The target is a cytoplasmic protein, or possibly one domain of it, from the bacterial candidate phyla. Its binding site spans a set of strands, with neighbouring loops and a helical surface, and the binder is an antibody Fv.

Target sequence: MPDRFFIGSCNLDLHVDSCQSLKDKRRIITSLKEKVKNRYNVAMCEFGDLSLWQRTRLGVVTCGNNKQHVDSSLKAVLDYIRKFRAISVVDFDIHVS

Starting design: VH: QVQLQESGPGLVKPSETLSLTCTVSGFSVYNRIWHWVRQAPGKGLEWLGVIDSPDNTKYNTPFTSRLTISVDTSKNQFSLKLSSVTAADTAVYYCARISVRDQSHWGQGTLVTVSS VL: EIVLTQSPDFQSVTPKEKVTITCRASQSVSTYLHWYQQKPDQSPKLLIKHASTLLSGIPSRFSGSGSGTDFTLTINSLEAEDAATYYCQQLLRLPYTFGQGTKLEIK

This is the structural model for those sequences.
Amino acid sequence: MPDRFFIGSCNLDLHVDSCQSLKDKRRIITSLKEKVKNRYNVAMCEFGDLSLWQRTRLGVVTCGNNKQHVDSSLKAVLDYIRKFRAISVVDFDIHVS
Amino acid sequence: QVQLQESGPGLVKPSETLSLTCTVSGFSVYNRIWHWVRQAPGKGLEWLGVIDSPDNTKYNTPFTSRLTISVDTSKNQFSLKLSSVTAADTAVYYCARISVRDQSHWGQGTLVTVSS
Amino acid sequence: EIVLTQSPDFQSVTPKEKVTITCRASQSVSTYLHWYQQKPDQSPKLLIKHASTLLSGIPSRFSGSGSGTDFTLTINSLEAEDAATYYCQQLLRLPYTFGQGTKLEIK
Repeated sequence: MPDRFFIGSCNLDLHVDSCQSLKDKRRIITSLKEKVKNRYNVAMCEFGDLSLWQRTRLGVVTCGNNKQHVDSSLKAVLDYIRKFRAISVVDFDIHVS
Repeated sequence: QVQLQESGPGLVKPSETLSLTCTVSGFSVYNRIWHWVRQAPGKGLEWLGVIDSPDNTKYNTPFTSRLTISVDTSKNQFSLKLSSVTAADTAVYYCARISVRDQSHWGQGTLVTVSS
Repeated sequence: EIVLTQSPDFQSVTPKEKVTITCRASQSVSTYLHWYQQKPDQSPKLLIKHASTLLSGIPSRFSGSGSGTDFTLTINSLEAEDAATYYCQQLLRLPYTFGQGTKLEIK
């Protein structure tokens, strides 16, 4: 069995809907991150737009031994995030290396 | 290498539905987020809406009741339907990839005239 | 909705001169502002992203500056081919609104 190791990432630009403060954003994004991490085997961070309540930049990372499975896992995470009512995905990129 | 091309009728009668299609080359339509923008003759640019997937659309407020944006992944296309048109809807319509992080891609634009 | 107001609406300029176009937002857009050039019968062409980042293939005579509510597009030495209409666009939040445009003509 050949040794294979793949790292996948999804970075997202999100608009935070119906948000009026950084406190509101932090609550919404913390809830989103907790729900995603409870459902999927991923690591997540908020890495940009930290001082803005209107949007955030979110990173998702995972790994596996099958490139197509890593890609499919990230697409499933993206689809789950897409259903979260408090946010809108306005840009994203998925990369598996 | 990404190319967008608008297509559809150039003339639409008042009260009917304006229907346009954007054909995407170089990317899968499912792998990016797509926008529609219009420009009335001699006027500025007006953002109409965006689609992220079949279930995720956002429309500019004046168009919420009349505008539908959809995706056809089998044809690698996304589409715009604007119902109940009037002369005020006469414009050049652009499909576009508008990104906060990357270069933009715009179709050549197609003029749609609303007239009897 | 975030309103963008450009100034001036129209300017007639001599080649080789410096041109400054401003864009003011009704509320802060941070650095989420793009500048486009549009020539007659053409689609908009992105010149500058994120307030100040010049796109590949755009002449270095173009530059952008600003953050928050006040933004500037500068053409350092105007050339005849720069006759066009220029638009700012905010991308902080949907709807991604545009300024009303600034038309530049060559004297």

All structures and binding effects here are computed, not measured. Numbering is sequential along each chain. Antibody residues are labelled heavy or light, and unlabelled residues belong to the target. Each step modifies the template, meaning the best design so far.

## Step 1: light L92Q

Light Leu92 lies against Arg55 and forms a backbone hydrogen bond to His15. The L92Q variant is predicted to lose much of its affinity. It cannot be placed reliably on the target, so its contacts are unknown, but glutamine may be too polar to replace leucine's packing. The template stays.

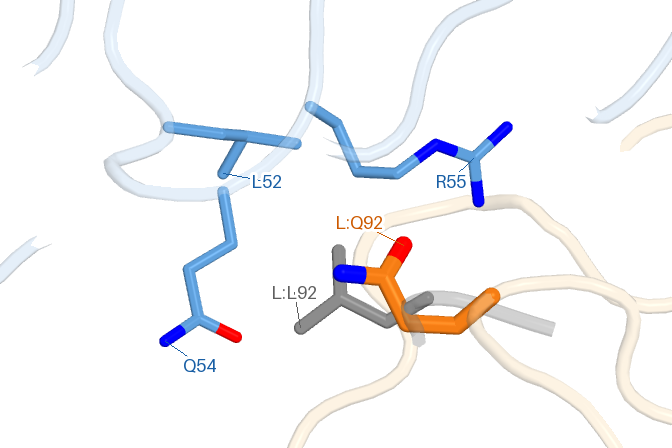
Light L92Q near target Leu52, Gln54 and Arg55, with the old side chain gray, the new one orange and target residues blue. Only one of the repeated predictions is pictured each time, with dashes for its possible hydrogen bonds; the text goes by what most predictions agree on, which may be fewer bonds.

## Step 2: heavy S53I and R101S, light Y96F

Heavy Ser53 grazes Arg82, heavy Arg101 touches Asn11 and forms a salt bridge with Asp13, and light Tyr96 rests on His15. Together, these substitutions make predicted binding weaker and are dropped. Heavy Ile53 packs against Arg82 and light Phe96 against Val90, but heavy Ser101 only brushes Asp91. The missing salt bridge is a likely cost.

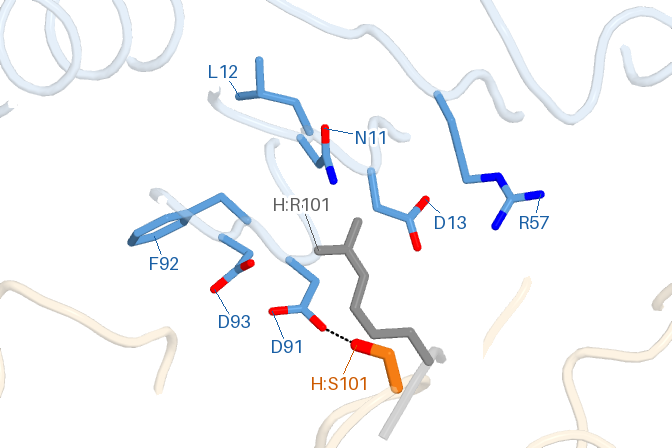
Heavy R101S near target Asn11, Asp13 and Asp91.

## Step 3: light Y32H and L92Y

Light Tyr32 hydrogen-bonds to Asp49 and, like light Leu92, leans on Arg55. Under this pair, computed affinity hardly moves, so the template stays. Light His32 keeps the Asp49 bond, while light Tyr92 covers His15 and Arg55. The new rings seem to do much the same work as the residues they replace.

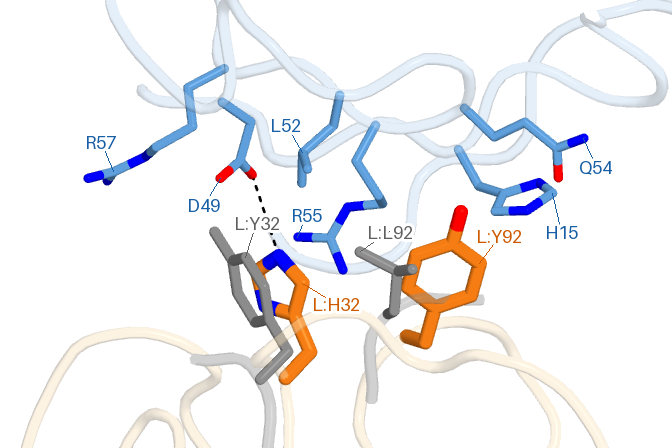
Light Y32H and L92Y near target His15, Asp49 and Arg55.

## Step 4: heavy R101N

Heavy Arg101 pairs with Asp13 but also sits near the positive Arg57. The modelled effect of R101N is reduced target engagement, and arginine is retained. Asparagine hydrogen-bonds to Asp13 and touches Arg57, while heavy Val100 loses contact with Asp13. This single substitution suggests that the salt bridge is worth more than relief from the nearby like charge.

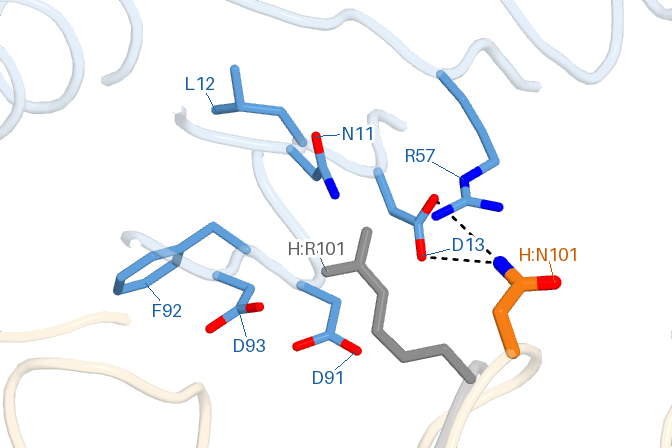
Heavy R101N near target Asp13 and Arg57.

## Step 5: heavy S53E, light L92E and L94K

Heavy Ser53 skims Arg82, light Leu92 meets Arg55, and light Leu94 covers His15 and Val90. This variant is expected to lose affinity sharply and is set aside. No dependable binding geometry emerges. Charges are costly to remove from water, so putting them in place of packed leucines may be responsible.

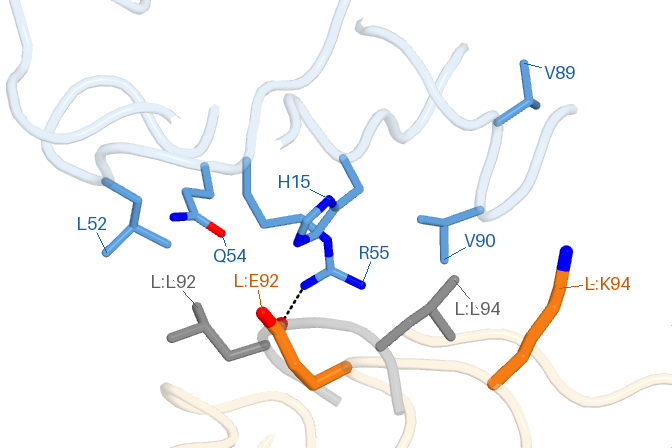
Light L92E and L94K near target His15, Arg55 and Val90.

## Step 6: light L94F

Light Leu94 sits on the strand residues His15 and Val90. L94F makes predicted binding stronger and enters the template. Phenylalanine keeps both partners, and its broad ring may cover them better. The contacts alone do not explain the gain, since heavy Lys58 and heavy Val100 each lose an interaction.

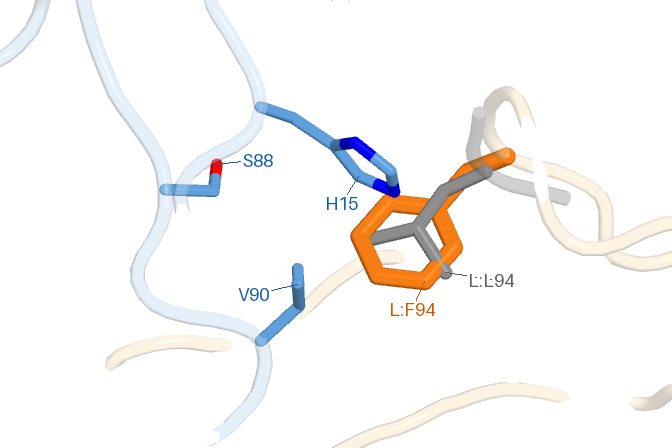
Light L94F near target His15, Ser88 and Val90.

## Step 7: heavy D52E and R101K, light L92F

In this template, heavy Asp52 pairs with Arg82, heavy Arg101 bridges Asp13 and Asp91, and light Leu92 touches Gln54 and Arg55. Under these substitutions, computed affinity falls steeply, and none is kept. Light Phe92 extends its packing to Leu52, but heavy Glu52 and heavy Lys101 both lose their salt bridges. Conserving charge is apparently not enough when reach and shape change.

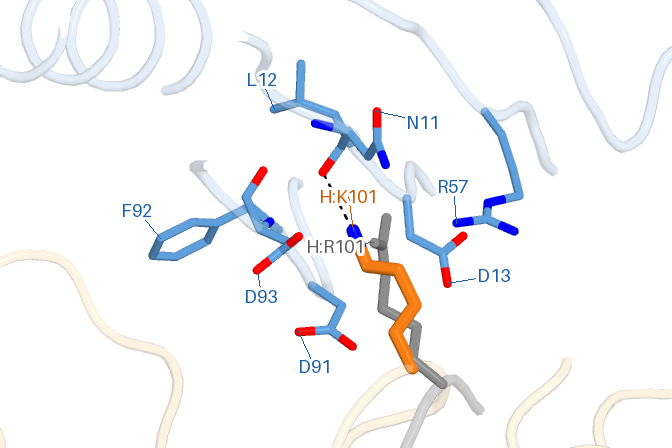
Heavy R101K near target Asn11, Asp13, Arg57 and Asp91.

## Step 8: heavy N56D and R101Y, light F94H

Heavy Asn56 just reaches Arg82, heavy Arg101 pairs with Asp13 and Asp91, and light Phe94 covers His15 and Val90. Predicted target engagement is greatly reduced relative to the template, which stays. The complex is too uncertain to read contacts from. Losing arginine's charge and making the light-chain ring more polar could both contribute.

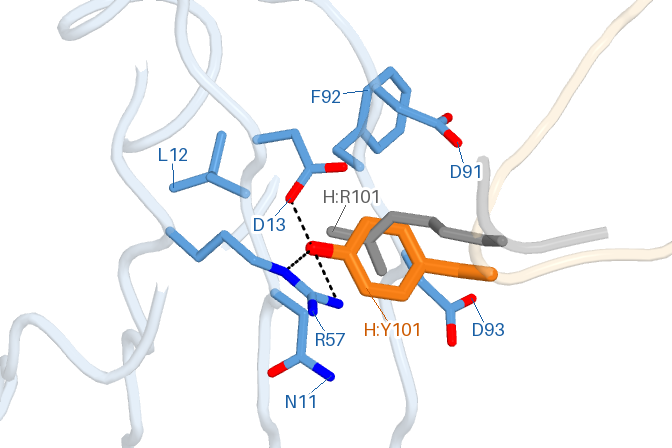
Heavy R101Y near target Asp13, Arg57 and Asp91.

## Step 9: heavy N56R

Heavy Asn56 makes only glancing contact with Arg82. The N56R variant is predicted to keep roughly the template's affinity and is not carried forward. Arginine hydrogen-bonds to the backbone of Arg82 and Ile87. Those bonds may merely repay the cost of immobilizing a long, flexible side chain.

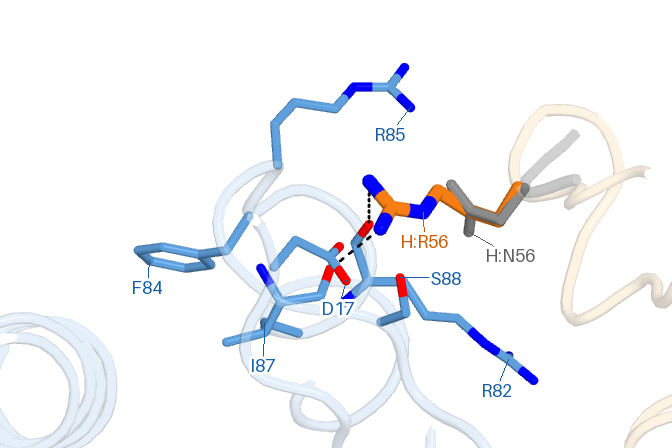
Heavy N56R near target Arg82 and Ile87.

## Step 10: heavy R32K and D52R, light Y32R

Heavy Arg32 pairs with Asp93, heavy Asp52 pairs with Arg82, and light Tyr32 contacts Asp49, Leu52 and Arg55. These substitutions make modelled binding far weaker and are discarded. No trustworthy bound structure results. Repulsion is plausible, because both new arginines occupy positions that faced target arginines.

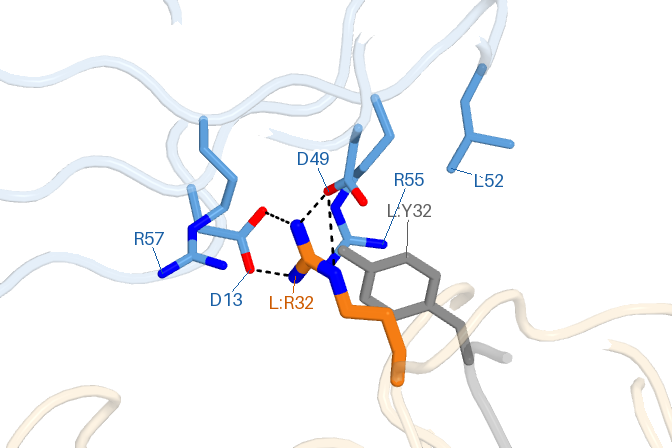
Light Y32R near target Asp49, Leu52 and Arg55.

## Step 11: light L92F, R93D and Y96F

Light Leu92 rests on Gln54 and Arg55, light Arg93 touches Trp53, and light Tyr96 hydrogen-bonds to His15. Under this combination, predicted affinity moves upward, and all three join the template.

Light Phe92 adds contact with Leu52, light Asp93 takes over the His15 bond, and light Phe96 settles on Val90. This may match polar and nonpolar partners better, although no substitution can be credited alone. Both phenylalanines appeared earlier in variants with weaker predicted binding, so a combined result is no verdict on each part.

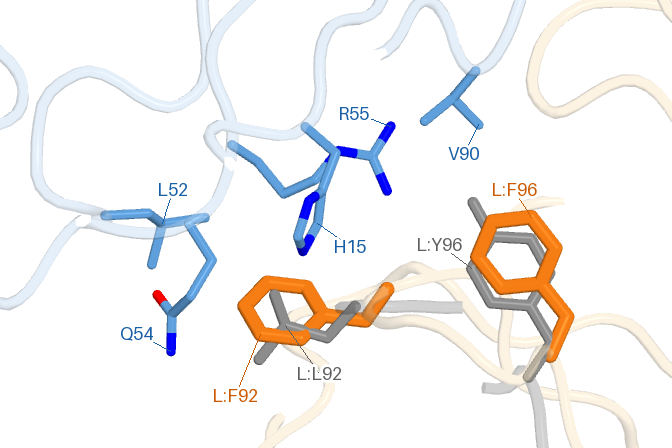
Light L92F and Y96F near target His15, Leu52, Arg55 and Val90.

## Step 12: light D93Y

Light Asp93 hydrogen-bonds to His15. The computed effect of D93Y is reduced engagement, so aspartate stays. Tyrosine lies against His15 and Ser88 and bonds to Asp17, but heavy Tyr30 loses its hold on Asp79 and Arg82. The larger side chain may shift the antibody, trading distant contacts for local ones.

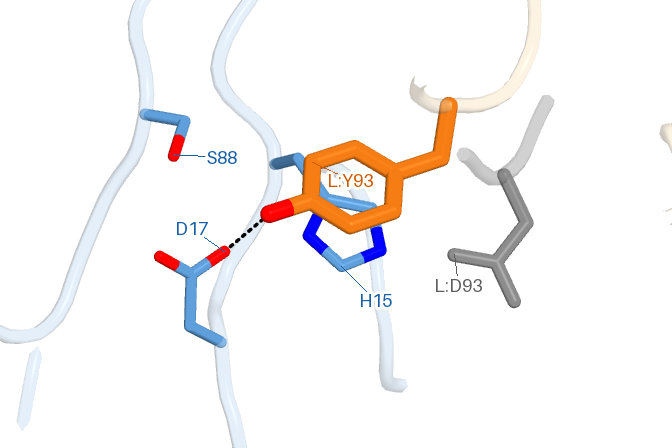
Light D93Y near target His15, Asp17 and Ser88.

## Step 13: heavy Y30D and I33Y

Heavy Tyr30 bonds to the helical residues Asp79 and Arg82, while heavy Ile33 lies along the strand from Val89 to Phe92. This variant is expected to lose affinity, and the template stays. Heavy Asp30 pairs with Lys75 instead, and heavy Tyr33 exchanges packing on Val89 for a bond to its backbone. These gains may not offset the lost helix contacts and the broken salt bridge between heavy Lys58 and Asp17.

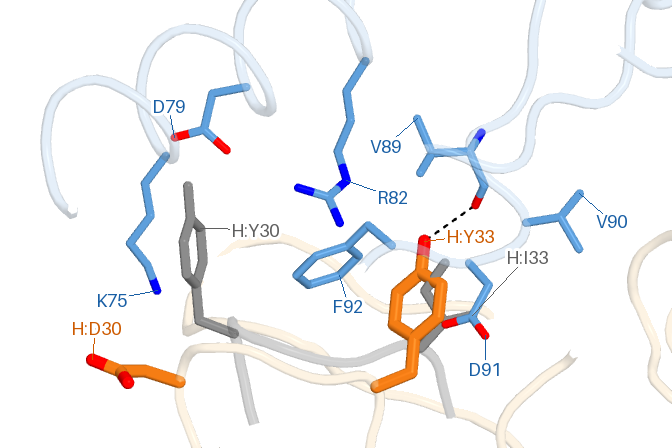
Heavy Y30D and I33Y near target Lys75, Asp79, Val89 and Phe92.

## Step 14: heavy Y30L and K58S

Heavy Tyr30 holds Asp79 and Arg82, and heavy Lys58 pairs with Asp17. The two substitutions make predicted binding weaker and are left out. Heavy Leu30 moves onto Lys75, while heavy Ser58 finds no lasting partner. Leucine lacks tyrosine's hydroxyl, and serine lacks lysine's charge and reach, so either could account for the loss.

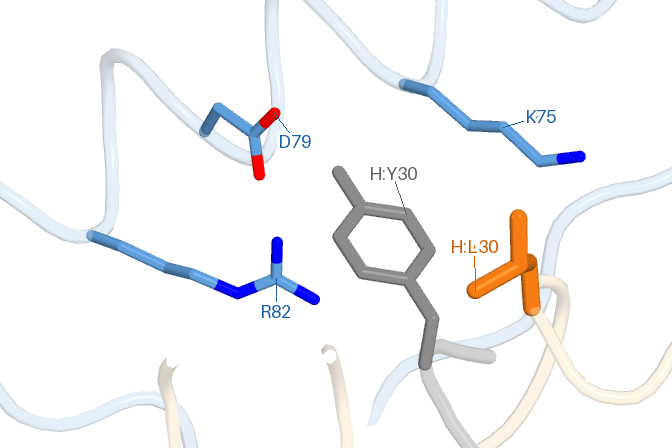
Heavy Y30L near target Lys75, Asp79 and Arg82.

## Step 15: heavy R32H and V100L

Heavy Arg32 now only grazes Phe92 and Asp93, while heavy Val100 sits against Asp13 and Asp91. Under this pair, modelled affinity rises, and both enter the template. Heavy His32 remains peripheral, and heavy Leu100 keeps valine's partners. Nearby, however, heavy Arg101 regains its Asp91 salt bridge and its bond to the Asn11 backbone, and packs against Phe92. The benefit may therefore come from a better-seated neighbour.

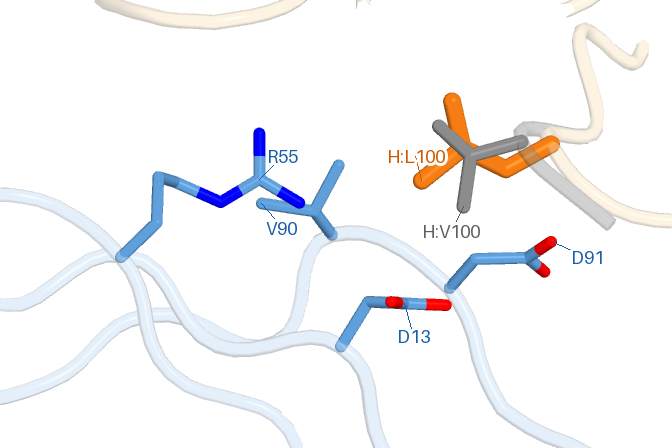
Heavy V100L near target Asp13, Val90 and Asp91.

## Step 16: heavy Y30R and I33F, light Y32E

Heavy Tyr30 bonds to Asp79, heavy Ile33 covers Val89 through Phe92, and light Tyr32 bonds to Asp49. Predicted engagement is much reduced, and the template stays. Heavy Phe33 preserves the strand packing, but heavy Arg30 approaches Lys75, and light Glu32 sits near Asp49 despite pairing with Arg55. These like-charge encounters probably contribute, as may the loss of heavy Lys58's salt bridge.

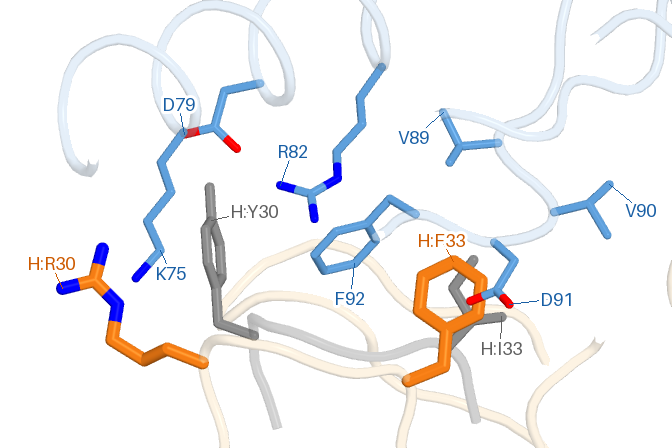
Heavy Y30R and I33F near target Lys75, Asp79, Val90 and Phe92.

## The resulting design

The best design of the series carries heavy R32H and V100L with light L92F, R93D, L94F and Y96F. It is predicted to bind far better than the start, and its interface is modelled with confidence.

Final design: VH: QVQLQESGPGLVKPSETLSLTCTVSGFSVYNHIWHWVRQAPGKGLEWLGVIDSPDNTKYNTPFTSRLTISVDTSKNQFSLKLSSVTAADTAVYYCARISLRDQSHWGQGTLVTVSS VL: EIVLTQSPDFQSVTPKEKVTITCRASQSVSTYLHWYQQKPDQSPKLLIKHASTLLSGIPSRFSGSGSGTDFTLTINSLEAEDAATYYCQQLFDFPFTFGQGTKLEIK

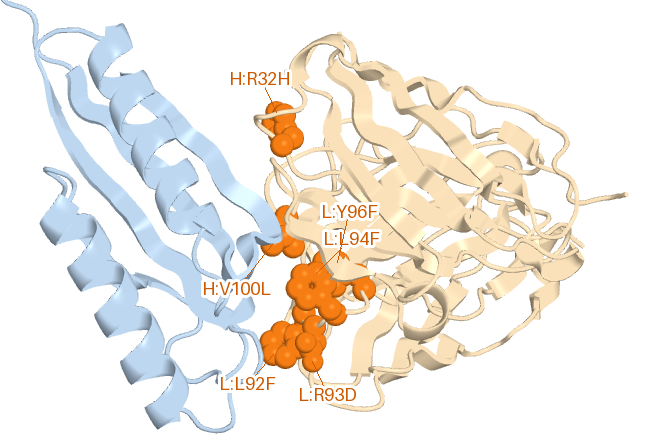
The whole final complex, with the target pale blue, the binder pale orange and side chains that differ from the start as orange spheres.

On the heavy chain, the predictions favor arginine at 101, reaching Asp13 and Asp91, with leucine at 100 and histidine at 32 supported only as a pair. They also favor keeping isoleucine at 33 along the strand, tyrosine at 30 against Asp79, aspartate at 52 opposite Arg82 and lysine at 58 opposite Asp17, although these positions were varied only in combinations.

On the light chain, they favor nonpolar rings: at 94 over His15, at 92 against Leu52, Gln54 and Arg55, and at 96 on Val90. Only the gain at 94 is shown in isolation. Aspartate at light 93 bonds to His15, and light 32 suits a ring that can hydrogen-bond to Asp49.

The predictions argue against replacing heavy Arg101, putting flexible polar or charged side chains at light 92 or 94, or placing tyrosine at light 93. They also discourage new charges that face like charges on Asp49, Arg55, Lys75 or Arg82.